User: What surface does this antibody Fv cover on its target, the cyclin-dependent kinases regulatory subunit from Eumetazoa?

Target: MPTTTMQRLIAYSDKYEDDHFEYRHVVLPTELVKQVPRLHLMTETEWRNLGVQQSPGWVHYMIHNPEPHILLFRRTKP

Starting Fv, numbered sequentially along each chain: VH: QVQLVQSGAEVKKPGASVKVSCKAFGYTLTFSFDHWVRQAPGQGLEWVGWIMHPDGVTNYAQKFQGRVTMTRDTSISTAYMELSRLRSDDTAVYYCARSDIMRKRDVIWGQGTMVTVSS VL: DIQMTQSPSSVSASVGDRVTIACRASESIGNKLNWYQQRPGKAPQLLIYAASNLVSGVPSRFSGSGSGTDFTLTINSLQPEDFATYYCQQYKKGIYTFGGGTKLEIK

Predicted starting complex, target first:
């Protein structure tokens, strides 16, 4: 689990959407990037353990390997 | 540091399609939005839509739904906008513009591509 | 889509004048509003983001204010290079809408 100081360095983009999903990007500080799995999409438990704080329903839907510090999330629109 | 270079001017007849390219130069692919904005001669700016790198998610202005397709080729850092069933009122300069998620205020513009639709 | 109403459509002013340009959204957009400057034959340039924040390198004579539906761009002490067209642009949920523009002309 990252420290409270590290959690405060996590940056959250504004939400944006298409017809089906809401999207958000989360940018990790350098110190946390080593903990990001490169070969599988994270479960909710895994990304909460990194210190990402957001409401339930967000899905880590894609890995962008050249920039692993950028986490790509989406969720179904209500 | 990042520079957007667009394809050259196009002249088309009504009913045709046009595909404008926008190639990014500078550092490697950044997770970003490529917007397309047009401006008819003597008129204001009109947002057409965006495509997101790298996943290719798109969002189009309602006016262009069904006529516009935005794509990208990440291997050559190039975004494309294709507009079909052209009409004379599609005559405009078409700009691409890139916005970065972390700097959400820094927008880099291409030089524009004039598309002329005439019979 | 959210409609942006910009006024006035044109302004005639002199160097040294103070000019105020208004923009109104059809629904609340919070502070998700940008201001652009466009010189003839050039691509637009961002001046102000999130309603009130100056982009680095933009002169301090430019300022933005407002939130919700009503926004204002103010230019204090106009300079010759400020004669251009100005656009507001909302970006709520990543959907962009431009205002109709305000052409600022030399008197």

Advisor: It covers strands bearing target Y23, H25, V27 and I70, and loops bearing Y16, H64 and several acidic residues. All structures and outcomes here are a structural model's predictions, plausible but not verified by measurement.

User: Heavy-chain F31 rests against target H25, H64, I70 and L72. Would the F31Y variant bind more weakly than the start, or more strongly?

Advisor: More weakly, by prediction, with no reliable pose. The added hydroxyl may be hard to accommodate against this partly hydrophobic patch.

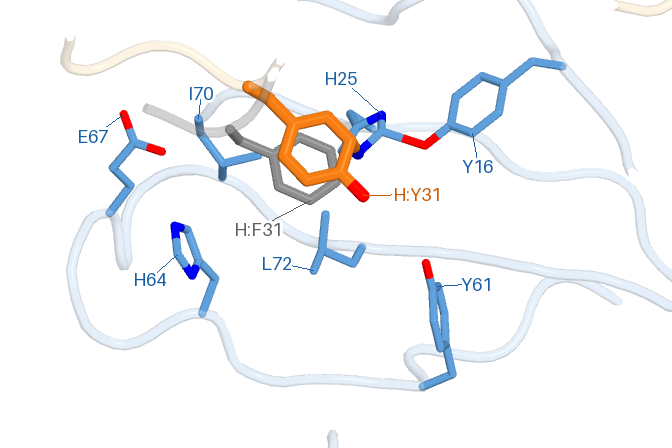
Heavy-chain F31Y, with the old side chain gray, the new one orange, and target residues including H25, H64, I70 and L72 blue. Here and below, any dashes link polar atoms that lie close in one sampled model; some don't hold up in repeat predictions, and the text doesn't count them.

User: Heavy-chain F33 touches target Y16. Is the binder improved by F33T?

Advisor: It appears not; predicted binding worsens. The complex cannot be placed with confidence, but a small, polar side chain may support this binder loop poorly.

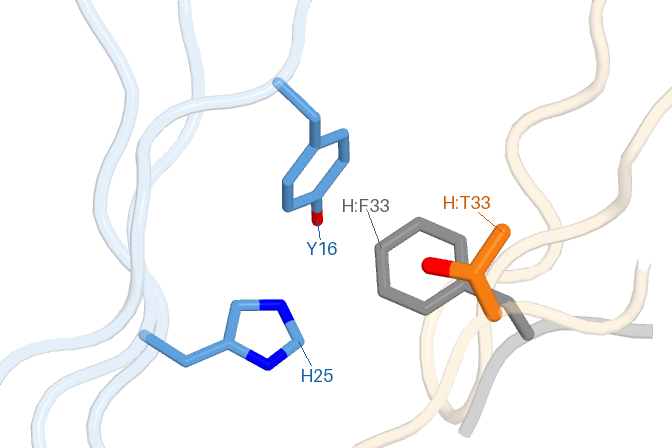
Heavy-chain F33T beside target Y16 and H25.

User: Heavy-chain P54 lies against target H64, and light-chain I95 grazes target E17. True or false: heavy-chain P54S/light-chain I95K weakens binding.

Advisor: False; predicted binding is far stronger, making this the running best. The serine hydrogen-bonds to target H25 and, through its backbone, to H64, while the lysine forms a salt bridge with target D19. Either substitution could supply the gain, which comes despite a lost salt bridge between light-chain K32 and target D14.

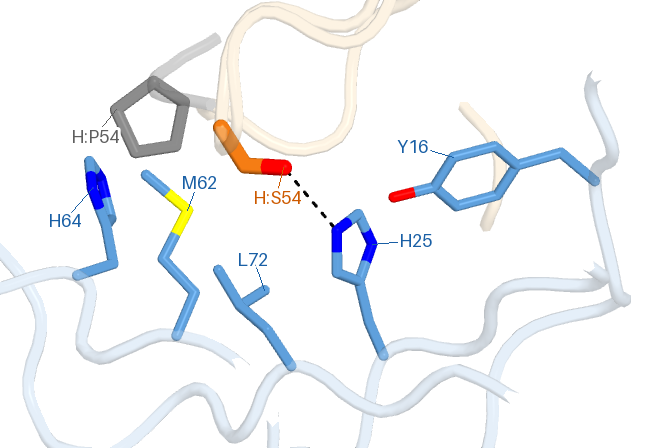
Heavy-chain P54S with target Y16, H25 and H64.

User: Heavy-chain M102 lies along target A11, Y12 and S13, and light-chain K93 skims target E17 and K77. Would heavy-chain M102I/light-chain K93G bind more weakly than the running best, or more strongly?

Advisor: Weaker binding is expected. Isoleucine keeps only target S13, and glycine makes just glancing contacts. Losing methionine's reach may be the cost, though glycine could also loosen its loop.

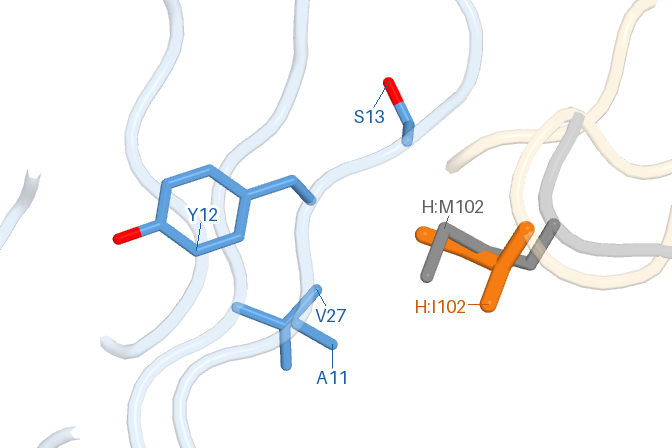
Heavy-chain M102I with target A11, Y12, S13 and V27.

User: Is the binder improved by light-chain K93T alone, at that lysine near target E17 and K77?

Advisor: It appears not; computed binding hardly changes. Threonine brushes target E17, which gains a hydrogen bond from the backbone of light-chain G94. The lysine's charge seems dispensable, but the running best stays as it is.

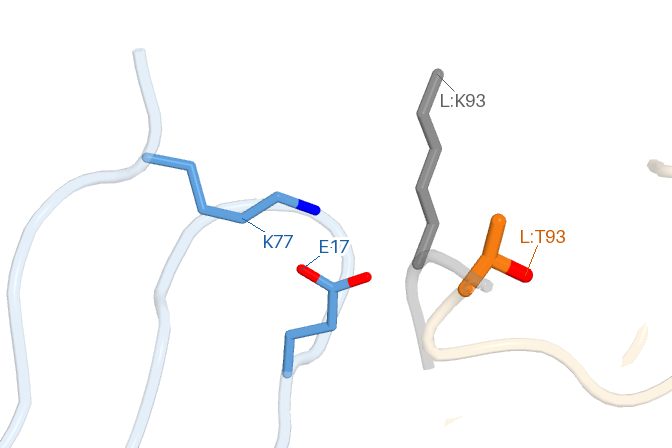
Light-chain K93T near target E17 and K77.

User: Heavy-chain F31 now contacts target H25, V27 and I70. True or false: F31I makes a weaker binder.

Advisor: False; modelled binding barely shifts, and phenylalanine stays. Isoleucine still meets target H25 and I70, suggesting that a nonpolar side chain can serve without an aromatic ring.

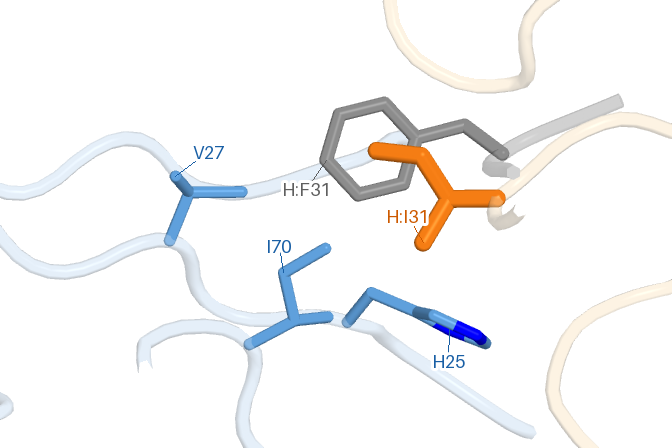
Heavy-chain F31I with target H25, V27 and I70.

User: Heavy-chain M52 sits against target Y16 and H25, and heavy-chain M102 along target A11 to S13. Would M52N/M102Q weaken or strengthen binding?

Advisor: It is predicted to weaken it greatly. Asparagine hydrogen-bonds to target Y16 and H25, but glutamine only grazes target V27. Hydrogen bonds from heavy-chain T30 to target E67 and heavy-chain S54 to target H25 disappear. Polar amides probably replace methionine's packing poorly, at one site or both.

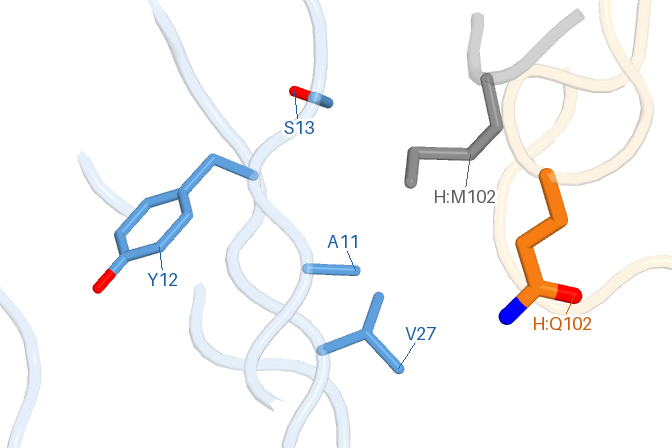
Heavy-chain M102Q with target A11, Y12, S13 and V27.

User: Heavy-chain D34 has no stable contact with the target. Is the binder improved by D34A?

Advisor: It appears so; predicted binding strengthens, and D34A joins the running best. Alanine makes no lasting contact either, but heavy-chain I101 gains packing on target H25 and trades packing on target D14 for a backbone-to-backbone hydrogen bond. Heavy-chain M52 leaves target H25. Removing the charge may help indirectly, by letting the loops settle.

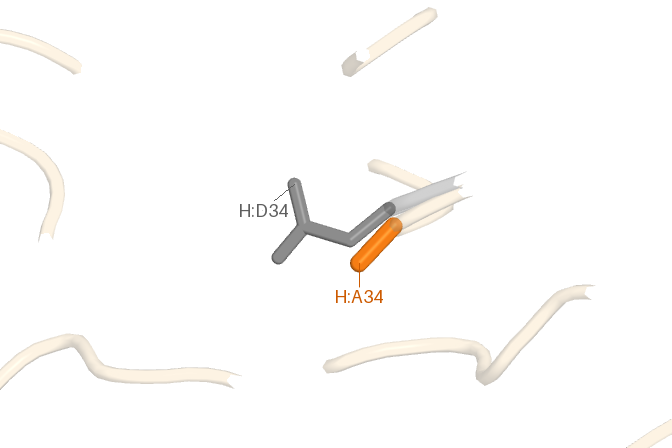
Heavy-chain D34A, with no target residue close enough to draw.

User: Heavy-chain F31 covers target H25, V27 and I70, and heavy-chain S54 hydrogen-bonds to that histidine. True or false: F31V/S54D weakens binding.

Advisor: True, according to the predictions. Valine misses target V27, while aspartate loses the hydrogen bond and sits near the negatively charged target E67, which loses its bond to heavy-chain T30. Repulsion is a plausible cause, though reduced packing may contribute.

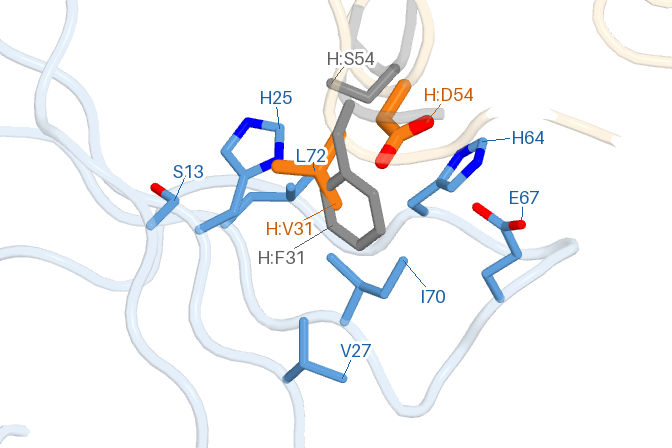
Heavy-chain F31V/S54D with target H25, V27, E67 and I70.

User: Heavy-chain D55 hydrogen-bonds to target Y16 and Y61. Heavy-chain I101 contacts target S13, Y16, H25 and the D14 backbone. Would D55L/I101H bind more weakly or more strongly?

Advisor: Far more weakly, the model predicts, and no dependable pose emerges. Leucine cannot make aspartate's side-chain hydrogen bonds, and histidine may fit badly in isoleucine's place, but their effects cannot be separated.

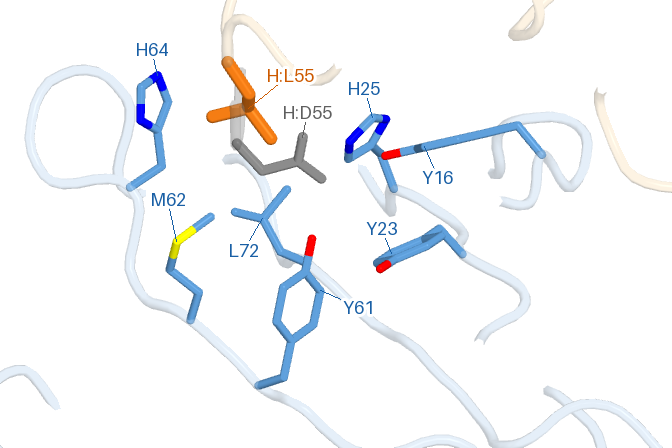
Heavy-chain D55L with target Y16, Y61 and M62.

User: Is the binder improved by heavy-chain F31L, where the ring meets target H25, V27 and I70?

Advisor: It appears not; expected binding is about the same, so phenylalanine remains. Leucine reaches all three residues, which suggests that it offers comparable hydrophobic cover.

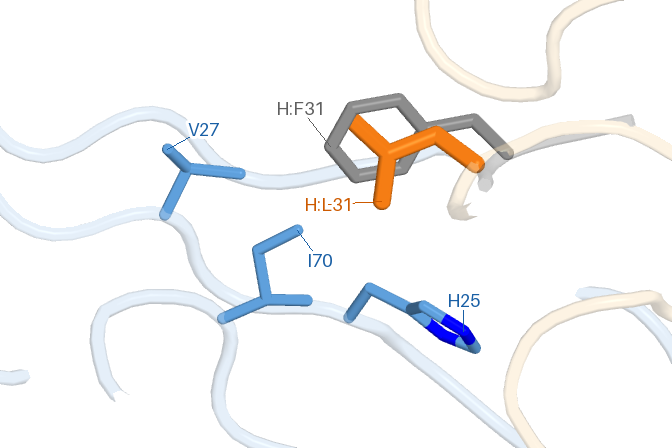
Heavy-chain F31L with target H25, V27 and I70.

User: Heavy-chain N59 hydrogen-bonds to the target E17 backbone and touches target D18, while light-chain K95 pairs with target D19. True or false: heavy-chain N59E/light-chain K95R weakens binding.

Advisor: True, it is predicted to weaken. Arginine keeps the salt bridge, but glutamate loses the hydrogen bond and approaches target D19. Adding an acid beside this acidic loop is the likelier problem, although neither substitution is tested alone.

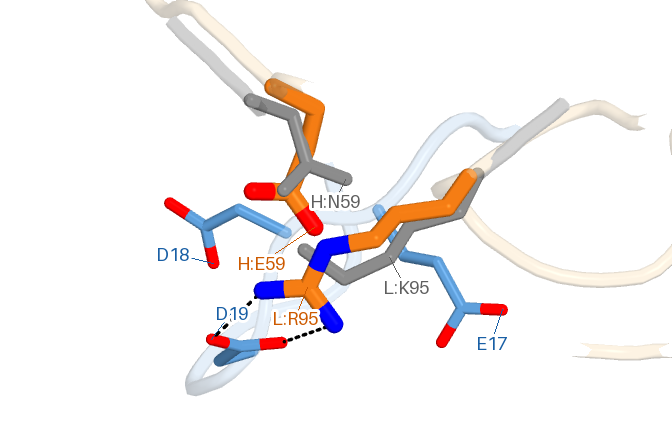
Heavy-chain N59E/light-chain K95R with target E17, D18 and D19.

User: Heavy-chain F33 still leans on target Y16. Would F33L bind more weakly than the running best, or more strongly?

Advisor: More strongly, by prediction, so it is carried forward. Leucine has no persistent target contact, though heavy-chain M52 regains target H25. The contacts do not fully explain the gain; leucine may fit better within the binder while keeping hydrophobic bulk that threonine lacks.

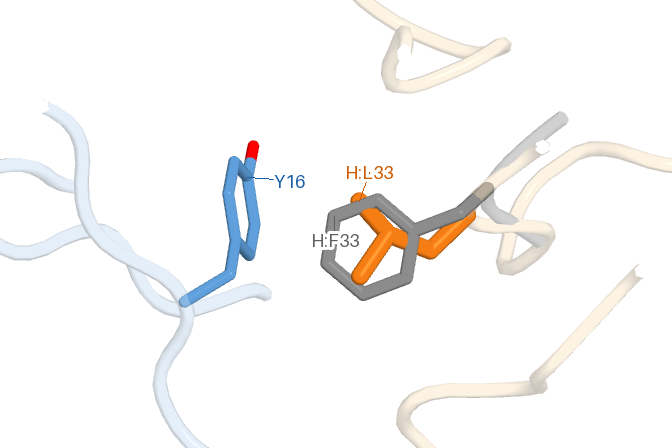
Heavy-chain F33L with target Y16.

User: Light-chain K93 still only brushes target E17 and K77. Is the binder improved by K93M?

Advisor: It appears not; modelled binding is roughly equal, and lysine stays. Methionine makes the same faint contacts, as would suit a peripheral position.

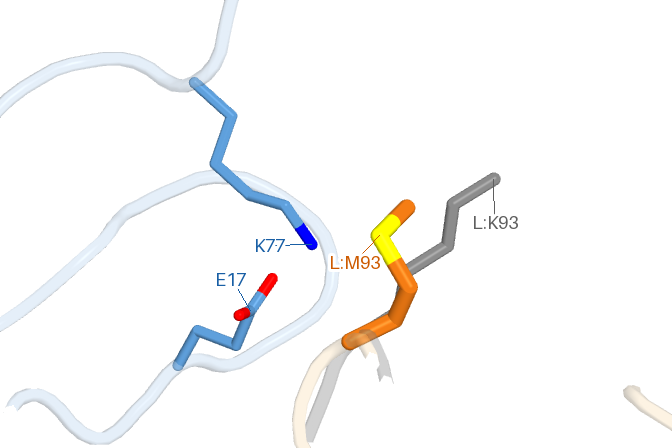
Light-chain K93M near target E17 and K77.

User: Heavy-chain M52 touches target Y16 and H25, and heavy-chain N59 bonds to the target E17 backbone. True or false: M52F/N59Y weakens binding.

Advisor: True, and the predicted loss is large. Phenylalanine keeps both contacts, while tyrosine lies along target E17 to D19, exchanging the backbone bond for a hydrogen bond to D19. Heavy-chain S54 loses its hold on target H25. One or both rings may push the binder out of position.

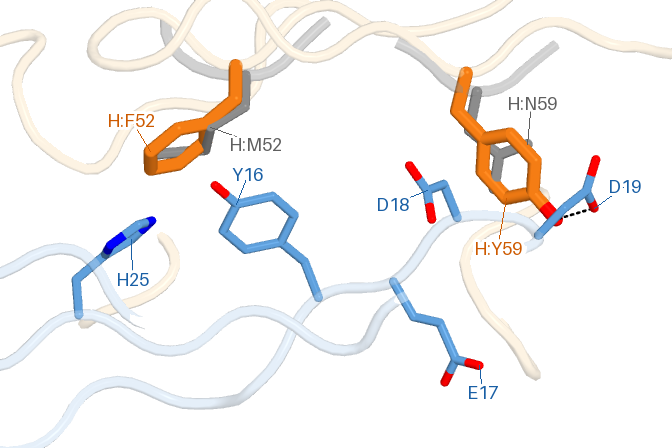
Heavy-chain M52F/N59Y with target Y16, E17, D18, D19 and H25.

User: Which variant is best overall?

Advisor: The one combining heavy-chain F33L/D34A/P54S with light-chain I95K. It is predicted to bind far better than the start, with a confidently modelled interface.

Its sequence: VH: QVQLVQSGAEVKKPGASVKVSCKAFGYTLTFSLAHWVRQAPGQGLEWVGWIMHSDGVTNYAQKFQGRVTMTRDTSISTAYMELSRLRSDDTAVYYCARSDIMRKRDVIWGQGTMVTVSS VL: DIQMTQSPSSVSASVGDRVTIACRASESIGNKLNWYQQRPGKAPQLLIYAASNLVSGVPSRFSGSGSGTDFTLTINSLQPEDFATYYCQQYKKGKYTFGGGTKLEIK

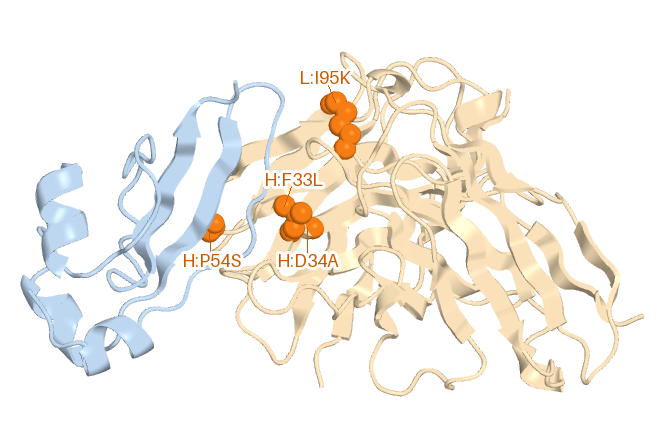
The final complex, with the target pale blue, the binder pale orange, and side chains that differ from the start as orange spheres.

User: What does this target want from a binder?

Advisor: The predictions favor hydrophobic packing around target Y16 and H25, supplied by heavy-chain W50, M52 and I101, with heavy-chain M102 stretching along target A11 to S13. At heavy-chain 31, phenylalanine, leucine and isoleucine serve about equally.

Around that core, they favor compact hydrogen-bonding side chains at heavy-chain S54, D55 and N59, with heavy-chain T30 bonding to target E67 and a positive charge at light-chain 95 facing target D19. Much of this rests on contacts and paired substitutions, so individual contributions are uncertain. Leucine at heavy-chain 33 and alanine at 34 seem to help indirectly, while light-chain 93 accepts lysine, threonine or methionine.

On the heavy chain, the predictions argue against tyrosine at 31 and threonine at 33. More tentatively, they disfavor acids at 54 or 59, amides replacing the methionines at 52 and 102, bulky rings at 52 and 59, and the D55L/I101H pair.